Student: The target is ArsD, the arsenical resistance operon trans-acting repressor from Lactococcus.

Target sequence: MKIELLEEDIPEFSNEMMILTQVFATFKCGEDLQMARYNFKNQPEIFQNYPQVTQMLEKKDVLPLTLVDGEITLIGDYPTVEDLTEITGLSFQNLGCEEDCQDCSCQ

Starting minibinder: SLKERQRIILEEIKNAETEEEFLKIVEEFEKLFEKIIKELPSKKIEKNYELLKNYIKEAMKEGSPIALFAAKEVMIDFILWLLKQ

A model of the two together, with the target as the first chain:
Amino acid sequence: MKIELLEEDIPEFSNEMMILTQVFATFKCGEDLQMARYNFKNQPEIFQNYPQVTQMLEKKDVLPLTLVDGEITLIGDYPTVEDLTEITGLSFQNLGCEEDCQDCSCQ
Amino acid sequence: SLKERQRIILEEIKNAETEEEFLKIVEEFEKLFEKIIKELPSKKIEKNYELLKNYIKEAMKEGSPIALFAAKEVMIDFILWLLKQ
């Protein structure tokens, strides 16, 4: 399963966004569950890999978008921890890193 | 300027590969933040900085490569948000 969060720019900073950032960082290099965040301002080429996303971007104010295995699942709002739990079936309260993620910084 | 120094710290965070390197940057930013909050007093900014500090403290107790990466990402988010204030 791959979850992709497509953002417009810089999000509001809050406890909820810190937790979201931690979750996406934890699964950046996961095998069964992978998560990625893309910023339209910095990485517009990624958005073109999804024709349905490209069509939606012609409309105003559709970001942020959450894709699950390439399918648009959330539109216009950031996913909550509850949304991610419903999508994945995982509890994020017990997240620990068991993998060495030094290679996950390949940018 | 204070904003220019924030941008320099962002680049330092991106390049930090160890907990030691990251924690030195955290200490440097703490000193810079004291100057920032004097020029732009805000309870919201102070609250968000306390959230950041608590997060980093807990992440460094775990001490894993993932915890380091997540702490770097969260601090980058905070500084980018702060630049918009």

Tutor: Every structure and outcome here is a model's prediction, not an experimental measurement.

Student: What happens with E19I, I66L and F69I in the binder?

Tutor: The modelled interaction is about unchanged, so the start remains the running best. Leu66 keeps the target's Thr26 but loses Cys97 and Cys101, while Ile69 keeps target Ala25 and trades Lys28 for Thr26. Binder position 19 makes no lasting contact either way.

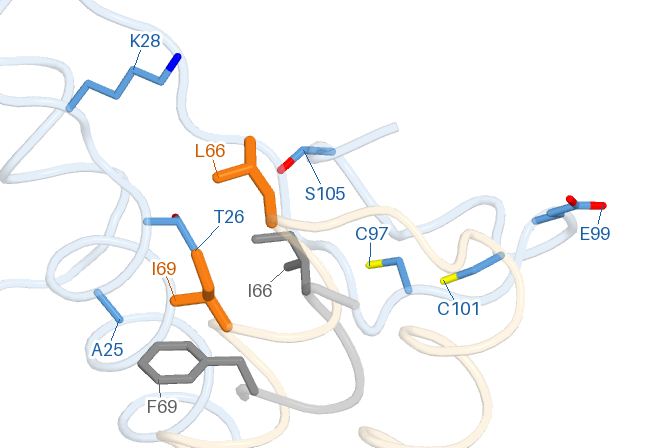
I66L and F69I near target Ala25, Thr26 and Lys28, with old side chains gray, new ones orange and target residues blue. Here and below, any dashes link polar atoms that lie close in one sampled model; the text goes by what most predictions agree on, which may be fewer bonds.

Student: And Y55N with L80I?

Tutor: The pair is computed to be neutral and is not kept. Asn55 still touches target Met18 but loses tyrosine's packing and hydrogen bond with Gln22, which suggests that bond is dispensable. Ile80 meets target Ile10, as leucine does.

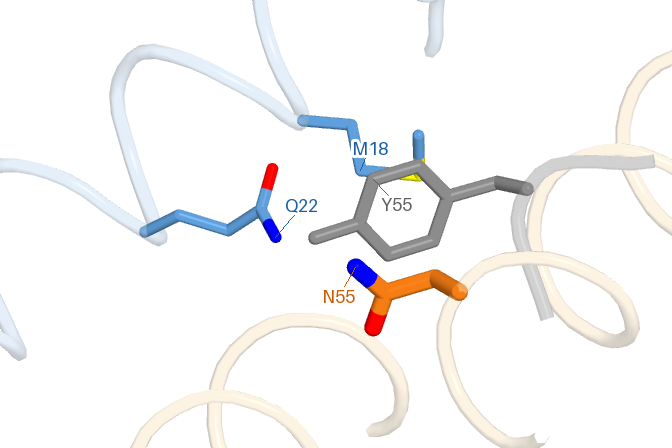
Y55N beside target Met18 and Gln22.

Student: What about L52R and W81F?

Tutor: That design is far less likely to bind, by the model, which cannot place it reliably. Phenylalanine cannot make Trp81's hydrogen bond to target Glu12, and Arg52 may bring charge near target Met18. Either could be responsible.

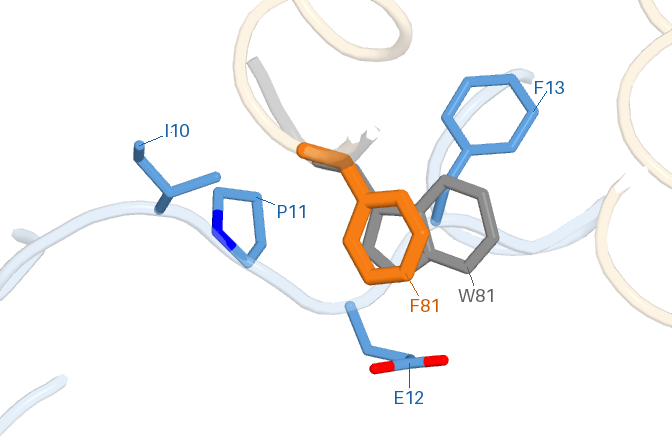
W81F, overlaid on the earlier pose, near target Glu12 and Phe13.

Student: How do E62Q and D77L fare?

Tutor: The modelled interaction gets stronger, making this the running best. On helix 4, Asp77 gives up a salt bridge to target Arg37 and a hydrogen bond to Thr21, while Leu77 nestles against the target's Pro11, Phe13 and Met17. That nonpolar patch plausibly prefers leucine, but Gln62 also settles against target Gly96 and Cys97, so the credit cannot be assigned.

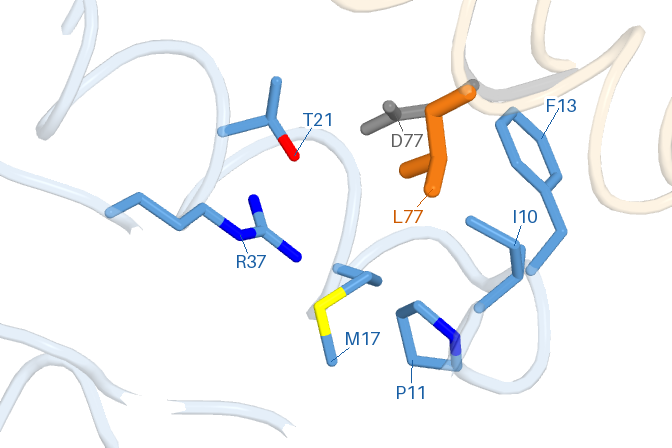
D77L among target Pro11, Phe13, Met17 and Arg37.

Student: What do L77W and K84H do?

Tutor: They are computed to be strongly unfavorable. Trp77 keeps leucine's partners and adds target Met18 and a hydrogen bond to Pro11's backbone, while His84 loses the salt bridge to target Asp9. The lost charge pair or tryptophan's bulk may outweigh those additions.

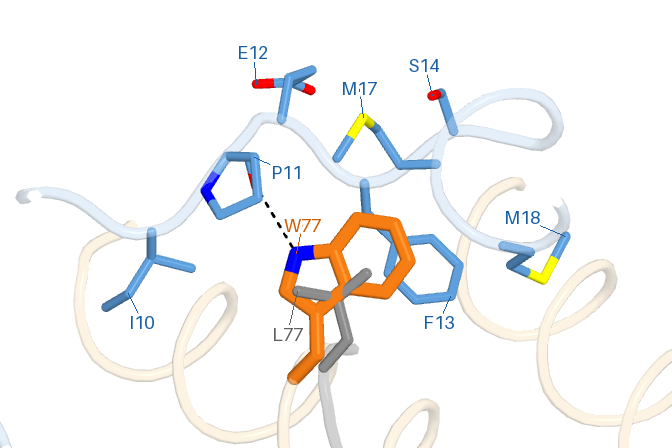
L77W near target Pro11, Phe13, Met17 and Met18.

Student: And L52E with F78Y?

Tutor: The modelled interaction weakens. Both new side chains touch target Phe13, but the binder's Asn48 loses its hydrogen bond to that residue's backbone. Added polarity may sit poorly around the aromatic ring.

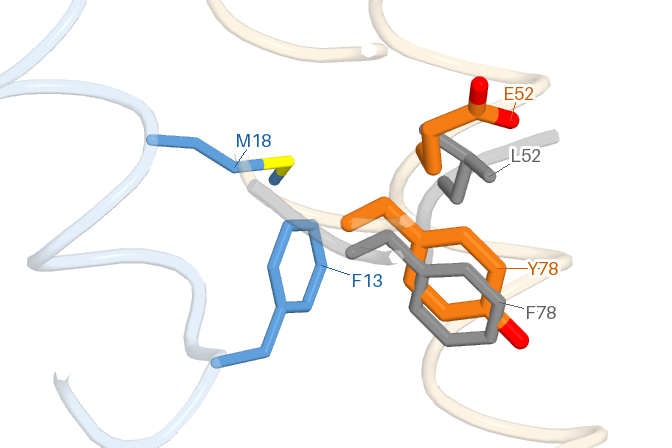
L52E and F78Y beside target Phe13 and Met18.

Student: What about L52Y and L77K?

Tutor: Binding becomes far less likely, by the model. Tyr52 reaches target Phe13, but Lys77 loses the target's Pro11 and Phe13 and lies near its Arg37. Charge repulsion and poorer packing are plausible causes.

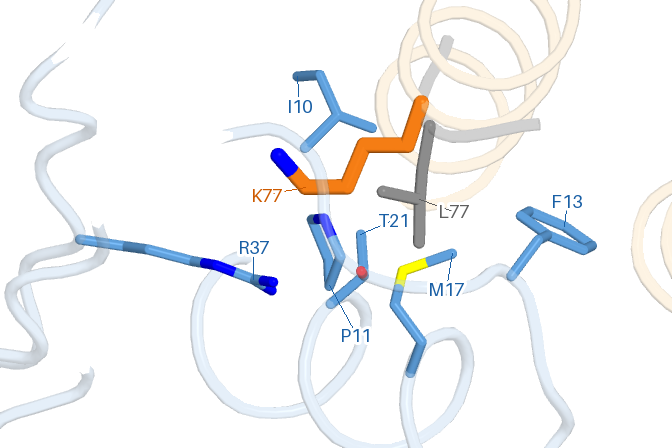
L77K near target Met17 and Arg37.

Student: How about Y55M and P65K?

Tutor: This pair is computed to be favorable and joins the running best. Met55 lies against target Met18 and Gln22 without tyrosine's hydrogen bond. Pro65 only grazes target Cys104, and Lys65 has no lasting partner. These contacts do not explain the gain.

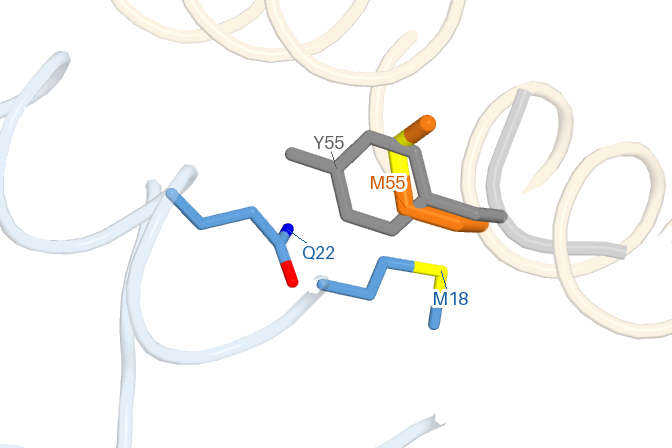
Y55M beside target Met18 and Gln22.

Student: What follows from K44E and L52M?

Tutor: The modelled interaction gets much weaker. On helix 3, Lys44's salt bridge to target Glu12 gives way to neighboring negative charges. Since binder residue 52 only brushes the target before and after, the charge reversal is the likelier cause.

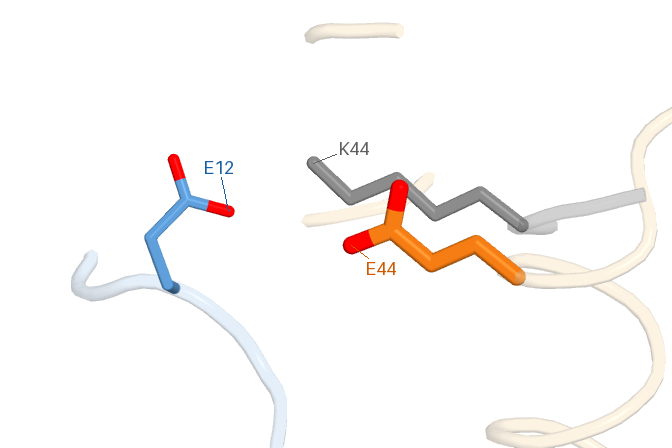
K44E beside target Glu12.

Student: And L51M, S64T and I66L?

Tutor: Binding is about as likely, by the model, so the running best stays. Met51 extends its reach to target Phe13 and Ser14, but Leu66 eases away from target Thr26. Thr64, in a binder loop, makes no stable contact.

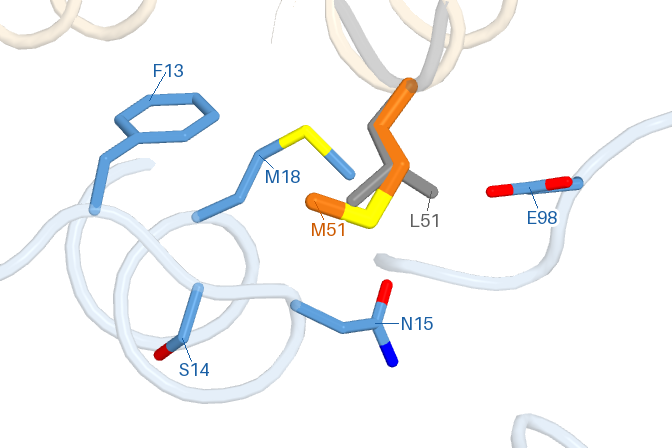
L51M near target Phe13, Ser14, Asn15 and Met18, with the old binder overlaid on the new pose.

Student: What about M55Y, I66M and A70Q?

Tutor: The modelled interaction strengthens, and all three enter the running best. Where Ala70 hardly reaches the target, Gln70 hydrogen-bonds to target Gln22, Thr26 and the Leu95 backbone. Tyr55 regains its bond to target Gln22, and Met66 keeps the contact with target Thr26. Glutamine's amide, both donor and acceptor, seems suited to this polar spot, though its effect is not isolated.

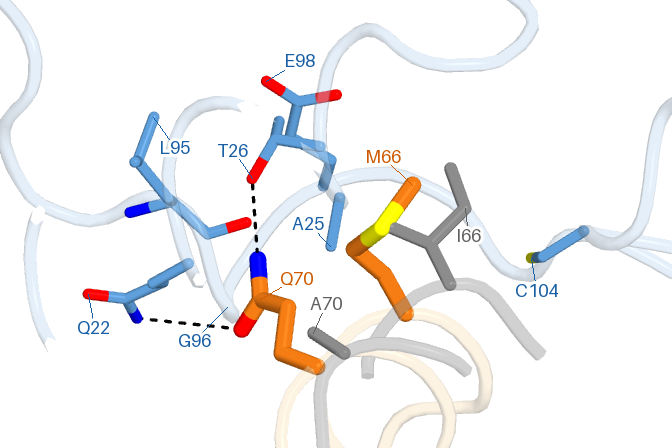
I66M and A70Q near target Gln22, Thr26 and Leu95.

Student: How do K65F, F69L and F78G fare?

Tutor: They are computed to be highly unfavorable. Phe69 rests on target Ala25, Lys28 and Cys104, whereas Leu69 only grazes Ala25. Gly78 nearly loses target Phe13, and Phe65 finds no steady partner. Lost aromatic packing probably hurts, and glycine may also loosen helix 4.

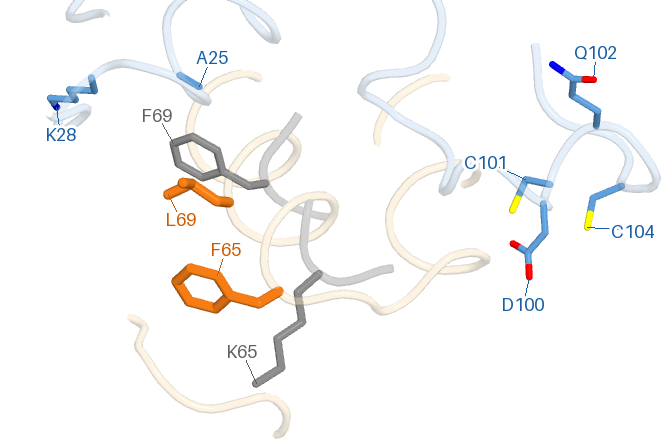
F69L and K65F near target Ala25, Lys28 and Cys104.

Student: And N48I with F78M?

Tutor: This design is less likely to bind, by the model. Both positions still touch target Phe13, but isoleucine's side chain cannot hydrogen-bond to its backbone as Asn48 does. That loss, or the missing ring at binder position 78, could explain it.

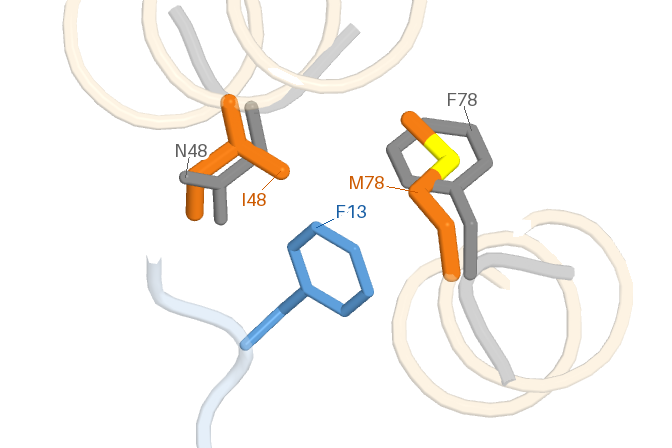
N48I and F78M around target Phe13.

Student: What do L52P and V74K do?

Tutor: They are computed to be very unfavorable, and no reliable arrangement emerges. Val74 fits against target Phe13, Met18 and Thr21, where lysine would probably bury a charge. Proline may separately disrupt helix 3.

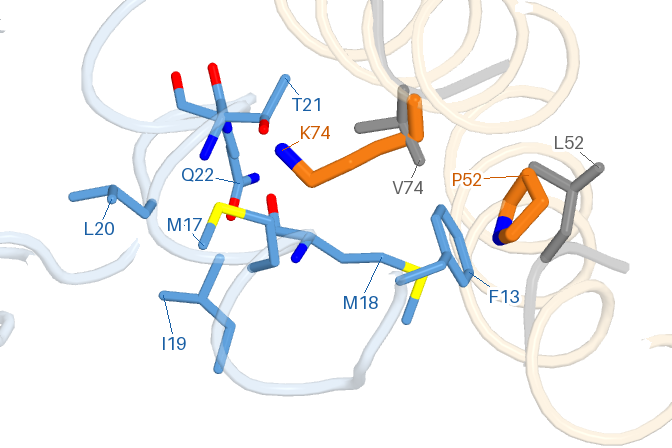
V74K and L52P, overlaid on the earlier pose, near target Phe13, Met18 and Thr21.

Student: What about Q62F and A67K?

Tutor: The modelled interaction holds about level, and neither is kept. Phe62 touches target Cys97 instead of Gly96. Lys67 meets target Gly96 and hydrogen-bonds to the Leu95 backbone, without evident benefit.

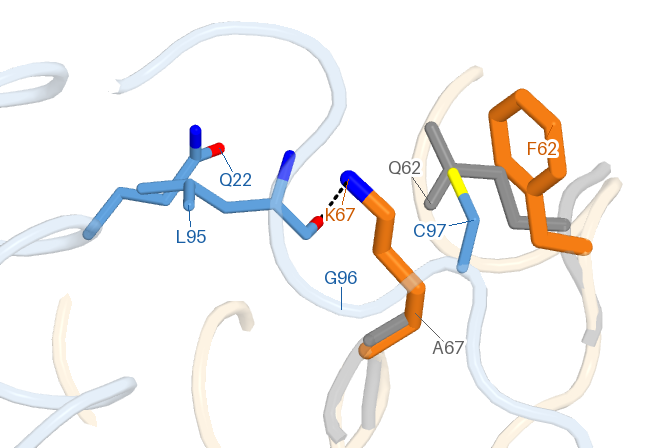
A67K and Q62F beside target Leu95, Gly96 and Cys97.

Student: And L52M with F69A?

Tutor: The modelled interaction gets weaker. Met52 moves against target Phe13, but Ala69 loses target Lys28 and Cys104 and scarcely reaches Ala25. The missing ring may matter, as may the accompanying loss of binder Asn48's hydrogen bond.

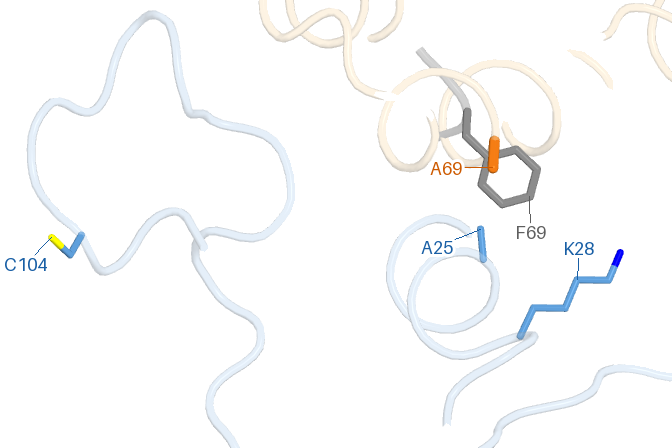
F69A near target Ala25, Lys28 and Cys104.

Student: How about L51F, F69H and K84H?

Tutor: By the model, binding is much less likely. Phe51 adds target Asn15, and His69 hydrogen-bonds to target Ala25's backbone but loses Lys28 and Cys104. His84 again gives up the salt bridge to target Asp9. Both losses may contribute.

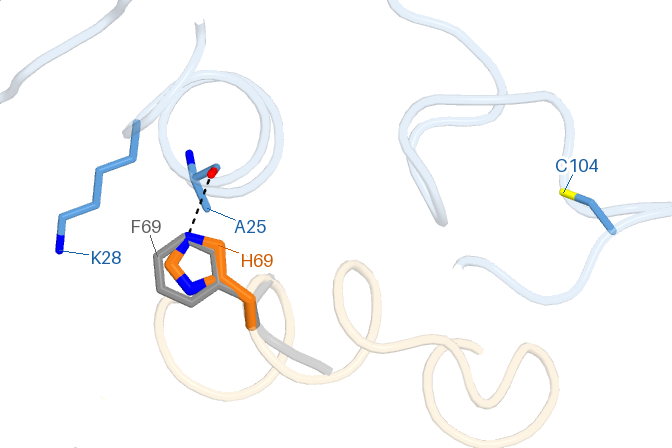
F69H near target Ala25, Lys28 and Cys104.

Student: Which design is best overall?

Tutor: The one carrying E62Q, P65K, I66M, A70Q and D77L, with Tyr55 restored. It is far more likely to bind than the start, by the model, and its interface is confidently predicted.

Final sequence: SLKERQRIILEEIKNAETEEEFLKIVEEFEKLFEKIIKELPSKKIEKNYELLKNYIKEAMKQGSKMALFQAKEVMILFILWLLKQ

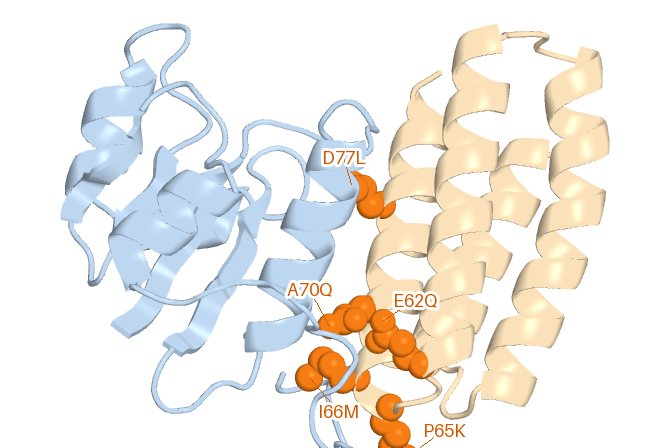
The final complex, with the target pale blue, the binder pale orange and side chains that differ from the start as orange spheres.

Student: So what does this target want from a binder?

Tutor: The predictions favor nonpolar packing around target Phe13, supplied by the binder's Val74, Leu77, Phe78 and Trp81, with Asn48 bonding to the target backbone. They also favor phenylalanine at binder position 69, a hydrogen-bonding glutamine at 70, and lysines at 44 and 84 facing target Glu12 and Asp9. Binder positions 55 and 66 appear more tolerant.

They disfavor lysine at binder positions 74 or 77, an acid at 44, and small side chains at 69 or 78. Every design replacing the binder's Leu52 also fares worse. Because the substitutions always come in groups, each of these preferences remains an inference.